Scientist: The target is the periplasmic protein CpxP from Vibrio, possibly just one domain of it: MKRYLLPTILILSSANVFAEPAPVQPVAPKPFGLESITTEQQAKIEEIQIKLSSELSKEQDPKAAQGIEKQFEMLIKASSFDEVKAATLIKQAHAKQLKAQLAQLKAQHDVYNVLTAEQKTTLEKRQQEQLKQLKARQQASQ

The starting design is a 65-residue minibinder: SLEERVRGMSPEEVEEVLLSLLQRIQQGDPEAMSEFVQFTRAIRKSGDPEKEEVVYEAHNLFIFL

Structure prediction before any mutation:
Amino acid sequence: MKRYLLPTILILSSANVFAEPAPVQPVAPKPFGLESITTEQQAKIEEIQIKLSSELSKEQDPKAAQGIEKQFEMLIKASSFDEVKAATLIKQAHAKQLKAQLAQLKAQHDVYNVLTAEQKTTLEKRQQEQLKQLKARQQASQ
Amino acid sequence: SLEERVRGMSPEEVEEVLLSLLQRIQQGDPEAMSEFVQFTRAIRKSGDPEKEEVVYEAHNLFIFL
Repeated sequence: MKRYLLPTILILSSANVFAEPAPVQPVAPKPFGLESITTEQQAKIEEIQIKLSSELSKEQDPKAAQGIEKQFEMLIKASSFDEVKAATLIKQAHAKQLKAQLAQLKAQHDVYNVLTAEQKTTLEKRQQEQLKQLKARQQASQ
Repeated sequence: SLEERVRGMSPEEVEEVLLSLLQRIQQGDPEAMSEFVQFTRAIRKSGDPEKEEVVYEAHNLFIFL
């Protein structure tokens, strides 16, 4: 079964930022320029991410997934179409997807809100600048 | 150990691994999320500031994945 979600262009933009770290960049020893993530903030972020990993694992049940795939195959191969059973299986698949997507979105929200207001502002400025640099590189290479 | 592996990696290799893990995390892979936590923890313990900068940028990417 193929995944329904595709990576966004934002991941590719971020890859360009990491692919060419300037060795001469006057490396602030601190991420975000003026402020860095403290050891306490890092520990909170890790806790949120470990919880996400656990929640995503609960939604992965290979035996149940194989059972659902077999039931879809049986619906396709049947001499008549059982619409009620098909709708039930589709709802079950969507419910699992929804739980996983909610857990990930909540983790992203919780990690963002570990940051102070100043760190959030700095983060947004850095992302906008990186996006501008990516656009300039793409236009120059045309 | 993971820490020894990290010491042997360049910042570019660290970036490549972190970006691969973020892509798998976006697809909902719980093992990738666990590996990301373990890998970033090991890099922070190594104390290499260039690699730590890559790790902090990877966390920024996670927020808007």

How does it sit?

Colleague: Its third and fourth helices form the interface. Binder Pro30, Met33, Val37 and Arg41 lie along the target from Glu46 to Gln60. Binder Phe62, Ile63 and Phe64 meet a largely hydrophobic surface that includes target Leu52, Val111, Tyr112 and Leu123. Every structure and effect here is computed, not measured.

Scientist: Explain what p.Gln26Ala, p.Pro30Asn, p.Arg44Ser and p.Phe62Leu together do to binding.

Colleague: They greatly impair predicted binding. Originally, binder Pro30 rests on target Leu56, binder Arg44 hydrogen-bonds to target Thr39, and binder Phe62 nestles against target Leu52 and Val111. Binder Gln26 is peripheral. The mutant cannot be placed reliably, and no single mutation can be blamed.

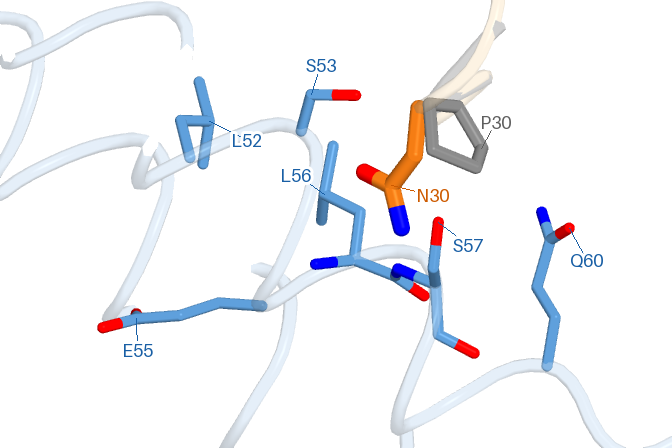
Binder p.Pro30Asn is overlaid on the earlier pose, old side chain gray and new orange, with target residues including Ser53 and Leu56 in blue. Here and below, any dashes link polar atoms that lie close in one sampled model; the text counts only contacts that most of the models share.

Scientist: Is it true that p.Pro30Thr alone would leave binding unaffected?

Colleague: No, predicted binding drops sharply, with no dependable pose. The binder's proline, at the start of helix 3, fits against target Ser53, Leu56, Ser57 and Gln60. A branched threonine may suit that close approach poorly.

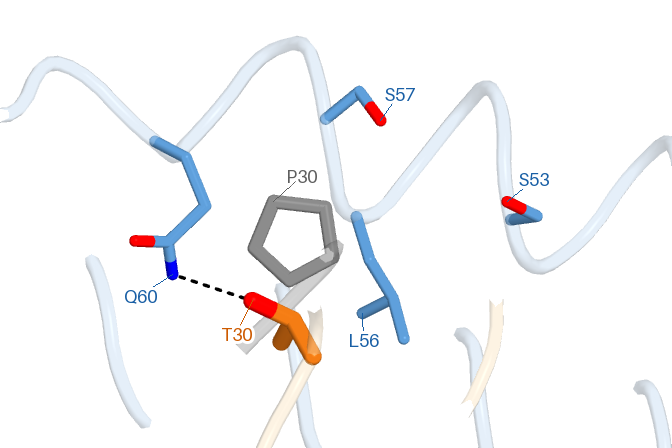
Binder p.Pro30Thr is shown beside target Ser53, Leu56, Ser57 and Gln60.

Scientist: Can I order p.Arg41Ala with p.Phe62Met without worrying about losing binding?

Colleague: No, a steep drop is expected. The pair removes binder Arg41's salt bridge to target Glu46 and the aromatic ring lying against target Leu52 and Val111. Either loss could explain why the placement becomes uncertain.

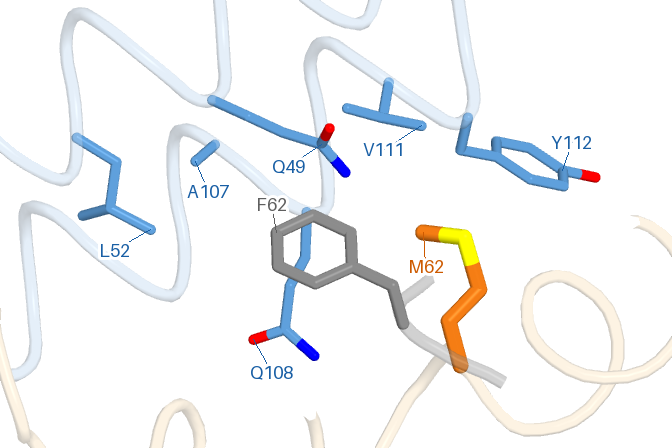
Binder p.Phe62Met is overlaid on the earlier pose near target Leu52, Gln108 and Val111.

Scientist: What is the net effect of p.Pro30Gly with p.His59Gln?

Colleague: A large predicted gain, making this the running best. Binder Gly30 gives up proline's packing but keeps the backbone hydrogen bond to target Ser53. Binder Gln59 hydrogen-bonds to target Gln49, which histidine only grazes. The pose shifts, bringing binder Tyr56 onto target Leu34. Either mutation, or both, could be responsible.

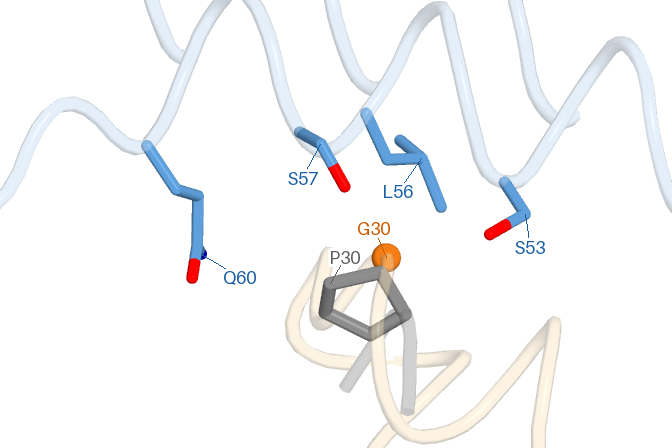
Binder p.Pro30Gly is shown beside target Ser53, Leu56, Ser57 and Gln60.

Scientist: Explain what p.Glu15Trp, p.Asp29Thr, p.Gln59Thr and p.Leu61Trp do to that design.

Colleague: They severely weaken modelled binding. Binder Trp15 and Trp61 find target Ala28 and Gln130 respectively, while binder position 29 stays marginal. But binder Thr59 lacks the hydrogen bond to target Gln49, and the shifted pose sheds packing on target Glu46 and Leu34. The new contacts apparently cannot compensate.

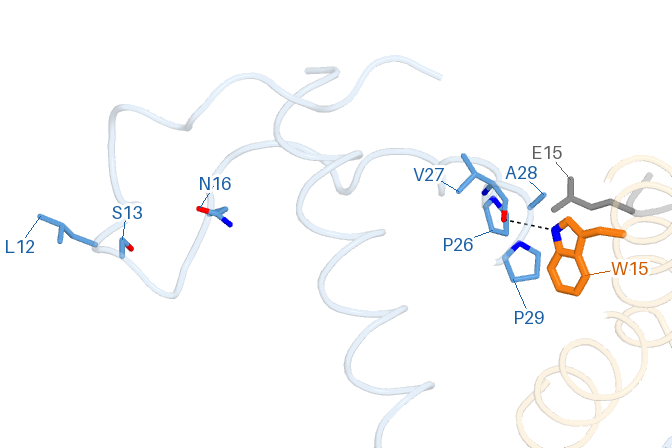
Binder p.Glu15Trp is shown near target Leu12, Ala28 and Pro29.

Scientist: Would p.Gln26Val with p.Gly30His leave binding unaffected?

Colleague: No, computed binding falls a long way, and no clear pose emerges. Binder Gln26 only brushes target Gln104, whereas binder Gly30's backbone bonds to target Ser53. Crowding by histidine would fit the asparagine and threonine results there, though its effect is not isolated.

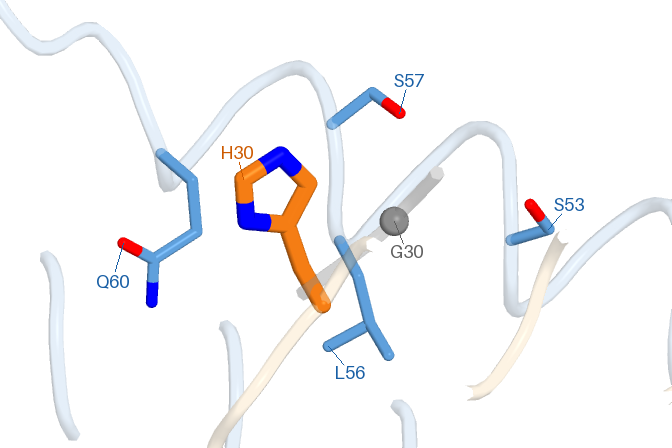
Binder p.Gly30His is shown beside target Ser53, Leu56, Ser57 and Gln60.

Scientist: Can I order p.Ile63Leu without losing binding?

Colleague: Yes, predicted binding holds about steady, though the running best keeps isoleucine. Both isomers cover target Val111 and Tyr112, which may be what matters. As the pose shifts, this position's backbone bond to target Gln108 and some other packing disappear, while binder Glu52 gains target Leu34.

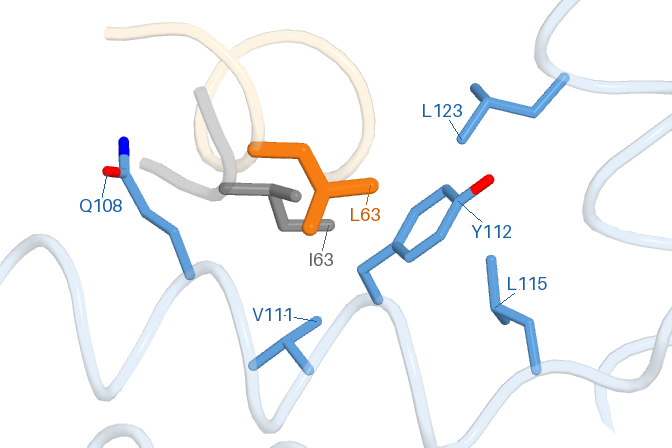
Binder p.Ile63Leu is shown with target Gln108, Val111 and Tyr112.

Scientist: What is the net effect of giving the running best p.Phe62Ile and p.Ile63Glu?

Colleague: A large predicted loss, with no trustworthy pose. Both original residues lie against target Val111 and make backbone hydrogen bonds to target Gln108. Removing a ring while putting a charge against this greasy patch is probably costly, since carboxylates resist leaving water.

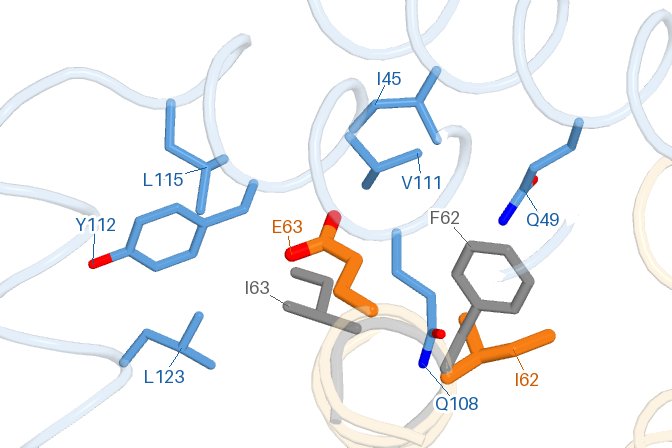
Binder p.Phe62Ile and p.Ile63Glu are overlaid on the earlier pose near target Gln108, Val111 and Tyr112.

Scientist: Explain what p.Gln23Glu, p.Arg44Lys, p.Phe62Trp and p.Ile63Leu do.

Colleague: They strongly impair predicted binding. Binder Trp62 keeps most of phenylalanine's contacts but loses target Leu52, and binder Leu63 still covers target Val111. Binder position 44 moves from target Gln42 to Pro29, while binder position 23 stays unengaged. The shift also pulls binder Tyr56 off target Leu34 and Ile37. The cause remains ambiguous.

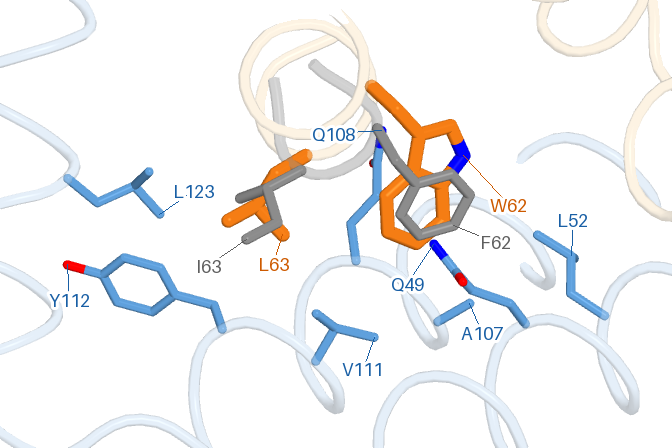
Binder p.Phe62Trp and p.Ile63Leu are shown with target Leu52, Gln108, Val111 and Tyr112.

Scientist: Is it true that p.Val37Arg would make no difference?

Colleague: No, modelled binding drops heavily and the placement becomes unreliable. Binder Val37, in helix 3, tucks against target Glu46, Gln49 and Ile50. Arginine could in principle pair with the glutamate, but is probably too long and polar for this spot.

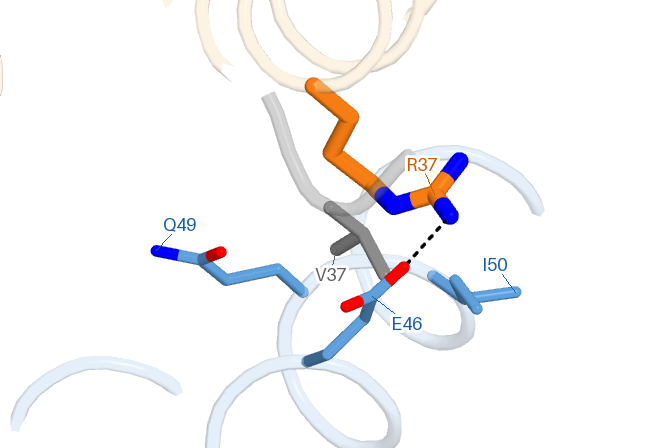
Binder p.Val37Arg is shown with target Glu46, Gln49 and Ile50.

Scientist: Can I order p.Asn60Ile without risking binding?

Colleague: Yes, binding is predicted to improve, and this becomes the running best. Both residues touch target Leu123 from helix 4, but nonpolar isoleucine likely suits a leucine better. The adjusted pose adds hydrogen bonds from binder Gly30's backbone to target Gln60, and from binder Arg44 to target Ile37's backbone.

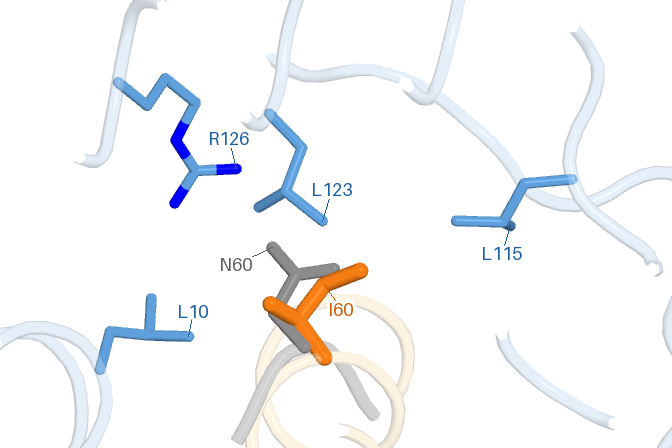
Binder p.Asn60Ile is shown near target Leu115, Leu123 and Arg126.

Scientist: What is the net effect of p.Ser34Thr with p.Glu57Val?

Colleague: A large computed loss. Binder Thr34 turns a glancing contact with target Ser53 into a hydrogen bond, but binder position 57 trades its salt bridge with target Arg126 for packing on target Phe18. The bond to target Ile37 also goes. Those lost polar links may outweigh the gains.

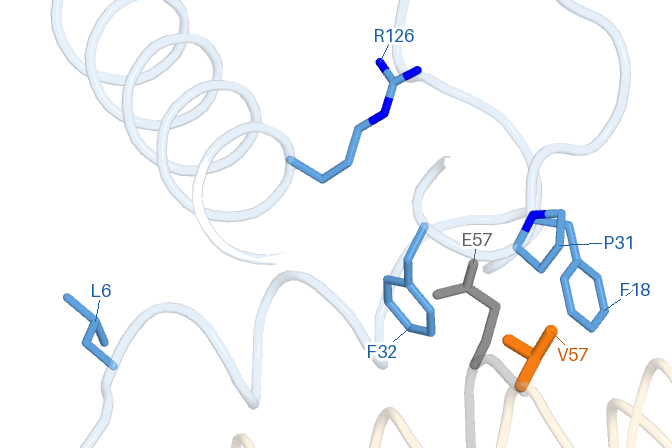
Binder p.Glu57Val is shown near target Phe18 and Arg126.

Scientist: Explain what p.Gln59Asp does to binding.

Colleague: It impairs predicted binding. Binder Gln59 touches target Ile37 and hydrogen-bonds to target Gln49. The shorter, charged aspartate instead engages the target loop at Pro31 and Phe32, and binder Phe36 also leaves target Gln49. Glutamine's reach and neutral amide seem the better match.

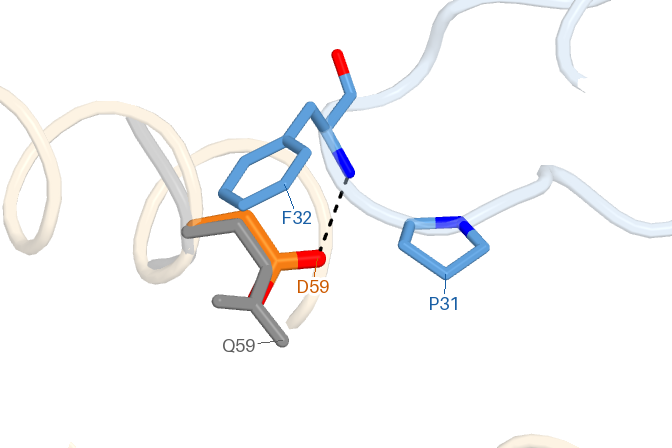
Binder p.Gln59Asp is shown by target Pro31 and Phe32, with the old binder overlaid on the new pose.

Scientist: Would p.Val37Ile, p.Lys45Glu, p.Tyr56Asn and p.Phe62Trp leave binding unaffected?

Colleague: No, predicted binding rises, and all four enter the running best. Binder Ile37 and Trp62 keep their predecessors' partners with larger side chains, and binder position 45 still makes no lasting contact. Binder Tyr56's packing on target Leu34, Glu35 and Ile37 gives way to asparagine's hydrogen bonds with the backbone of target Lys30 and Phe32. The pose shifts, bringing binder Glu15 and Leu19 onto target Phe18. No mutation earns the credit alone.

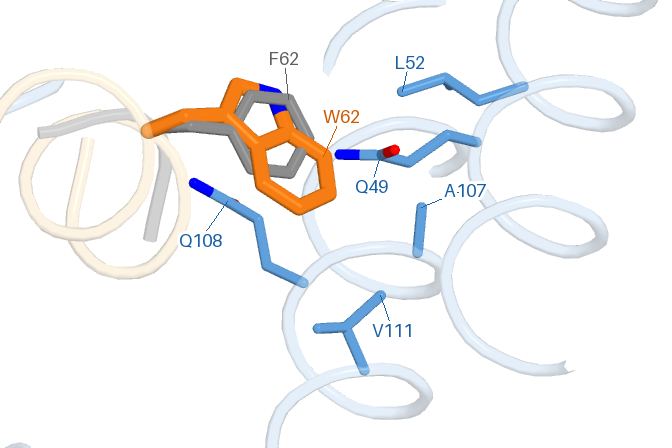
Binder p.Phe62Trp is shown among target Gln49, Leu52 and Val111, with the old binder overlaid on the new pose.

Scientist: Can I order p.Glu15Met, p.Asp29His, p.Val54Leu and p.Trp62Leu without losing binding?

Colleague: No, binding is expected to plunge, with no settled pose. Methionine cannot reproduce binder Glu15's hydrogen bonds to the backbone of target Val17 and Phe18, and leucine fills less space than binder Trp62. Binder Val54's fit against target Phe18 and Ala19 may also suffer, while binder Asp29 has little contact to lose.

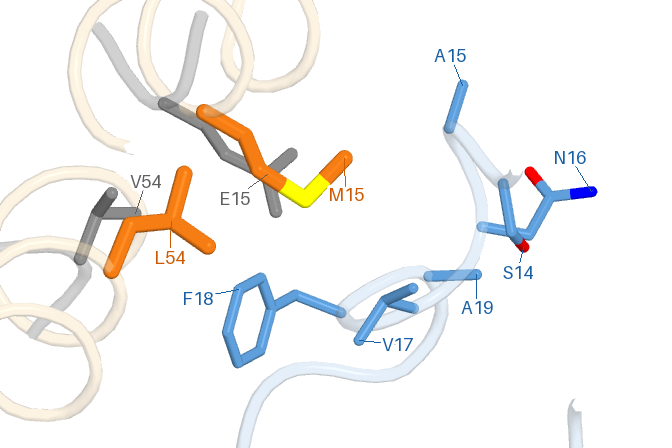
Binder p.Glu15Met and p.Val54Leu are shown near target Val17, Phe18 and Ala19.

Scientist: What is the net effect of p.Asn56Tyr with p.Ile60Thr?

Colleague: A net loss in modelled binding. Binder Tyr56 merely skims the target loop to which asparagine hydrogen-bonds. Binder Thr60 keeps target Leu123 and adds Gln130, but loses target Phe32. Both mutations loosen contact with that loop, which may explain the decline.

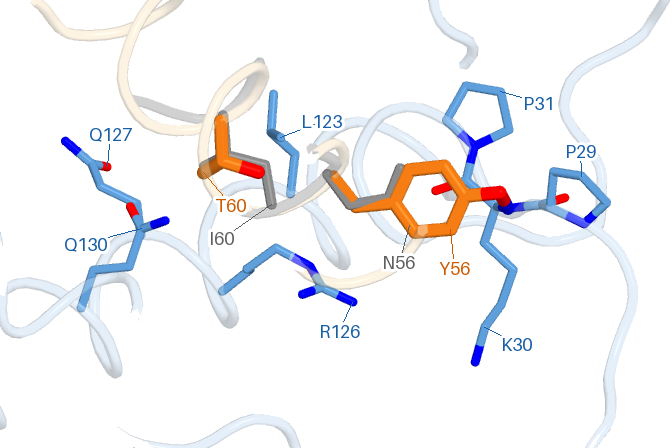
Binder p.Asn56Tyr and p.Ile60Thr are shown with target Lys30, Pro31, Leu123 and Arg126.

Scientist: Explain what p.Ser34Tyr with p.Asn56Val does.

Colleague: Predicted binding is essentially unchanged, so the running best stays. Binder Val56 replaces asparagine's hydrogen bonds with packing on target Pro29, Phe32 and Gly33, while binder Tyr34 gains a backbone bond to target Ser53. The loop hydrogen bonds thus look replaceable, at least in this pairing.

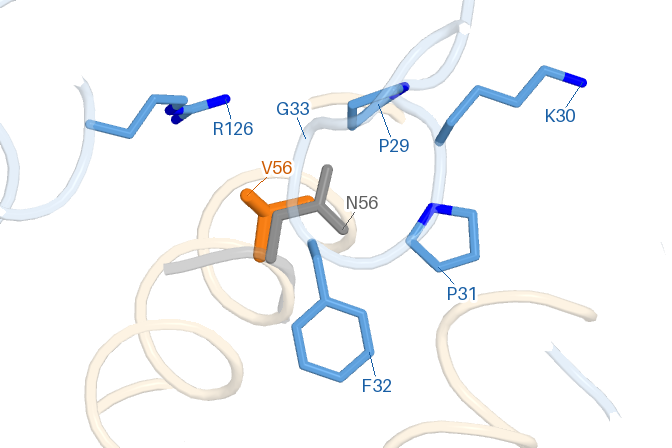
Binder p.Asn56Val is shown beside target Pro29, Phe32 and Gly33.

Scientist: Which design comes out best overall?

Colleague: The one carrying p.Pro30Gly, p.Val37Ile, p.Lys45Glu, p.Tyr56Asn, p.His59Gln, p.Asn60Ile and p.Phe62Trp. It is predicted to bind far better than the start, with a confidently modelled interface: SLEERVRGMSPEEVEEVLLSLLQRIQQGDGEAMSEFIQFTRAIRESGDPEKEEVVNEAQILWIFL

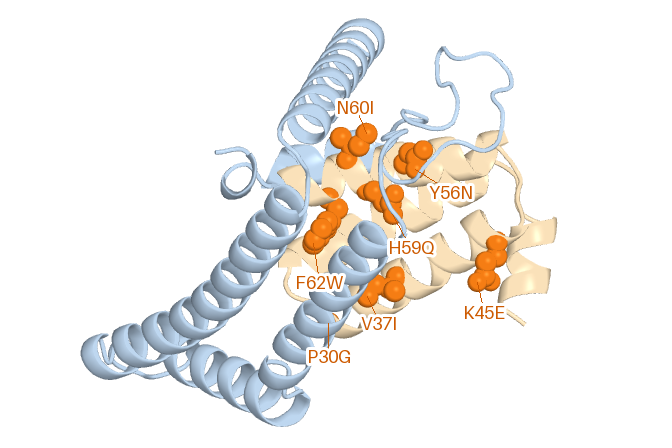
The whole final complex shows the target in pale blue and the binder in pale orange, with side chains that differ from the start as orange spheres.

Scientist: So what does this target want from a binder?

Colleague: The predictions favor a hydrophobic end to helix 4. That means isoleucine at binder position 60 against target Leu123, an aromatic ring at 62 against target Leu52 and Val111, and isoleucine or leucine at 63. Every mutant lacking that ring fares badly, although each carries other mutations too.

On helix 3, they favor glycine at binder position 30, close against target Ser53, and valine or isoleucine at 37. Glycine's gain comes jointly with binder Gln59, which outperforms aspartate. Compact asparagine or valine at binder position 56 appears to suit the loop around target Phe32.

They disfavor threonine at binder position 30 and arginine at 37 and, less certainly, asparagine or histidine at 30 and a charge at 63. They also lean toward keeping the salt bridges from binder Arg41 to target Glu46 and from binder Glu57 to target Arg126, though neither is tested alone.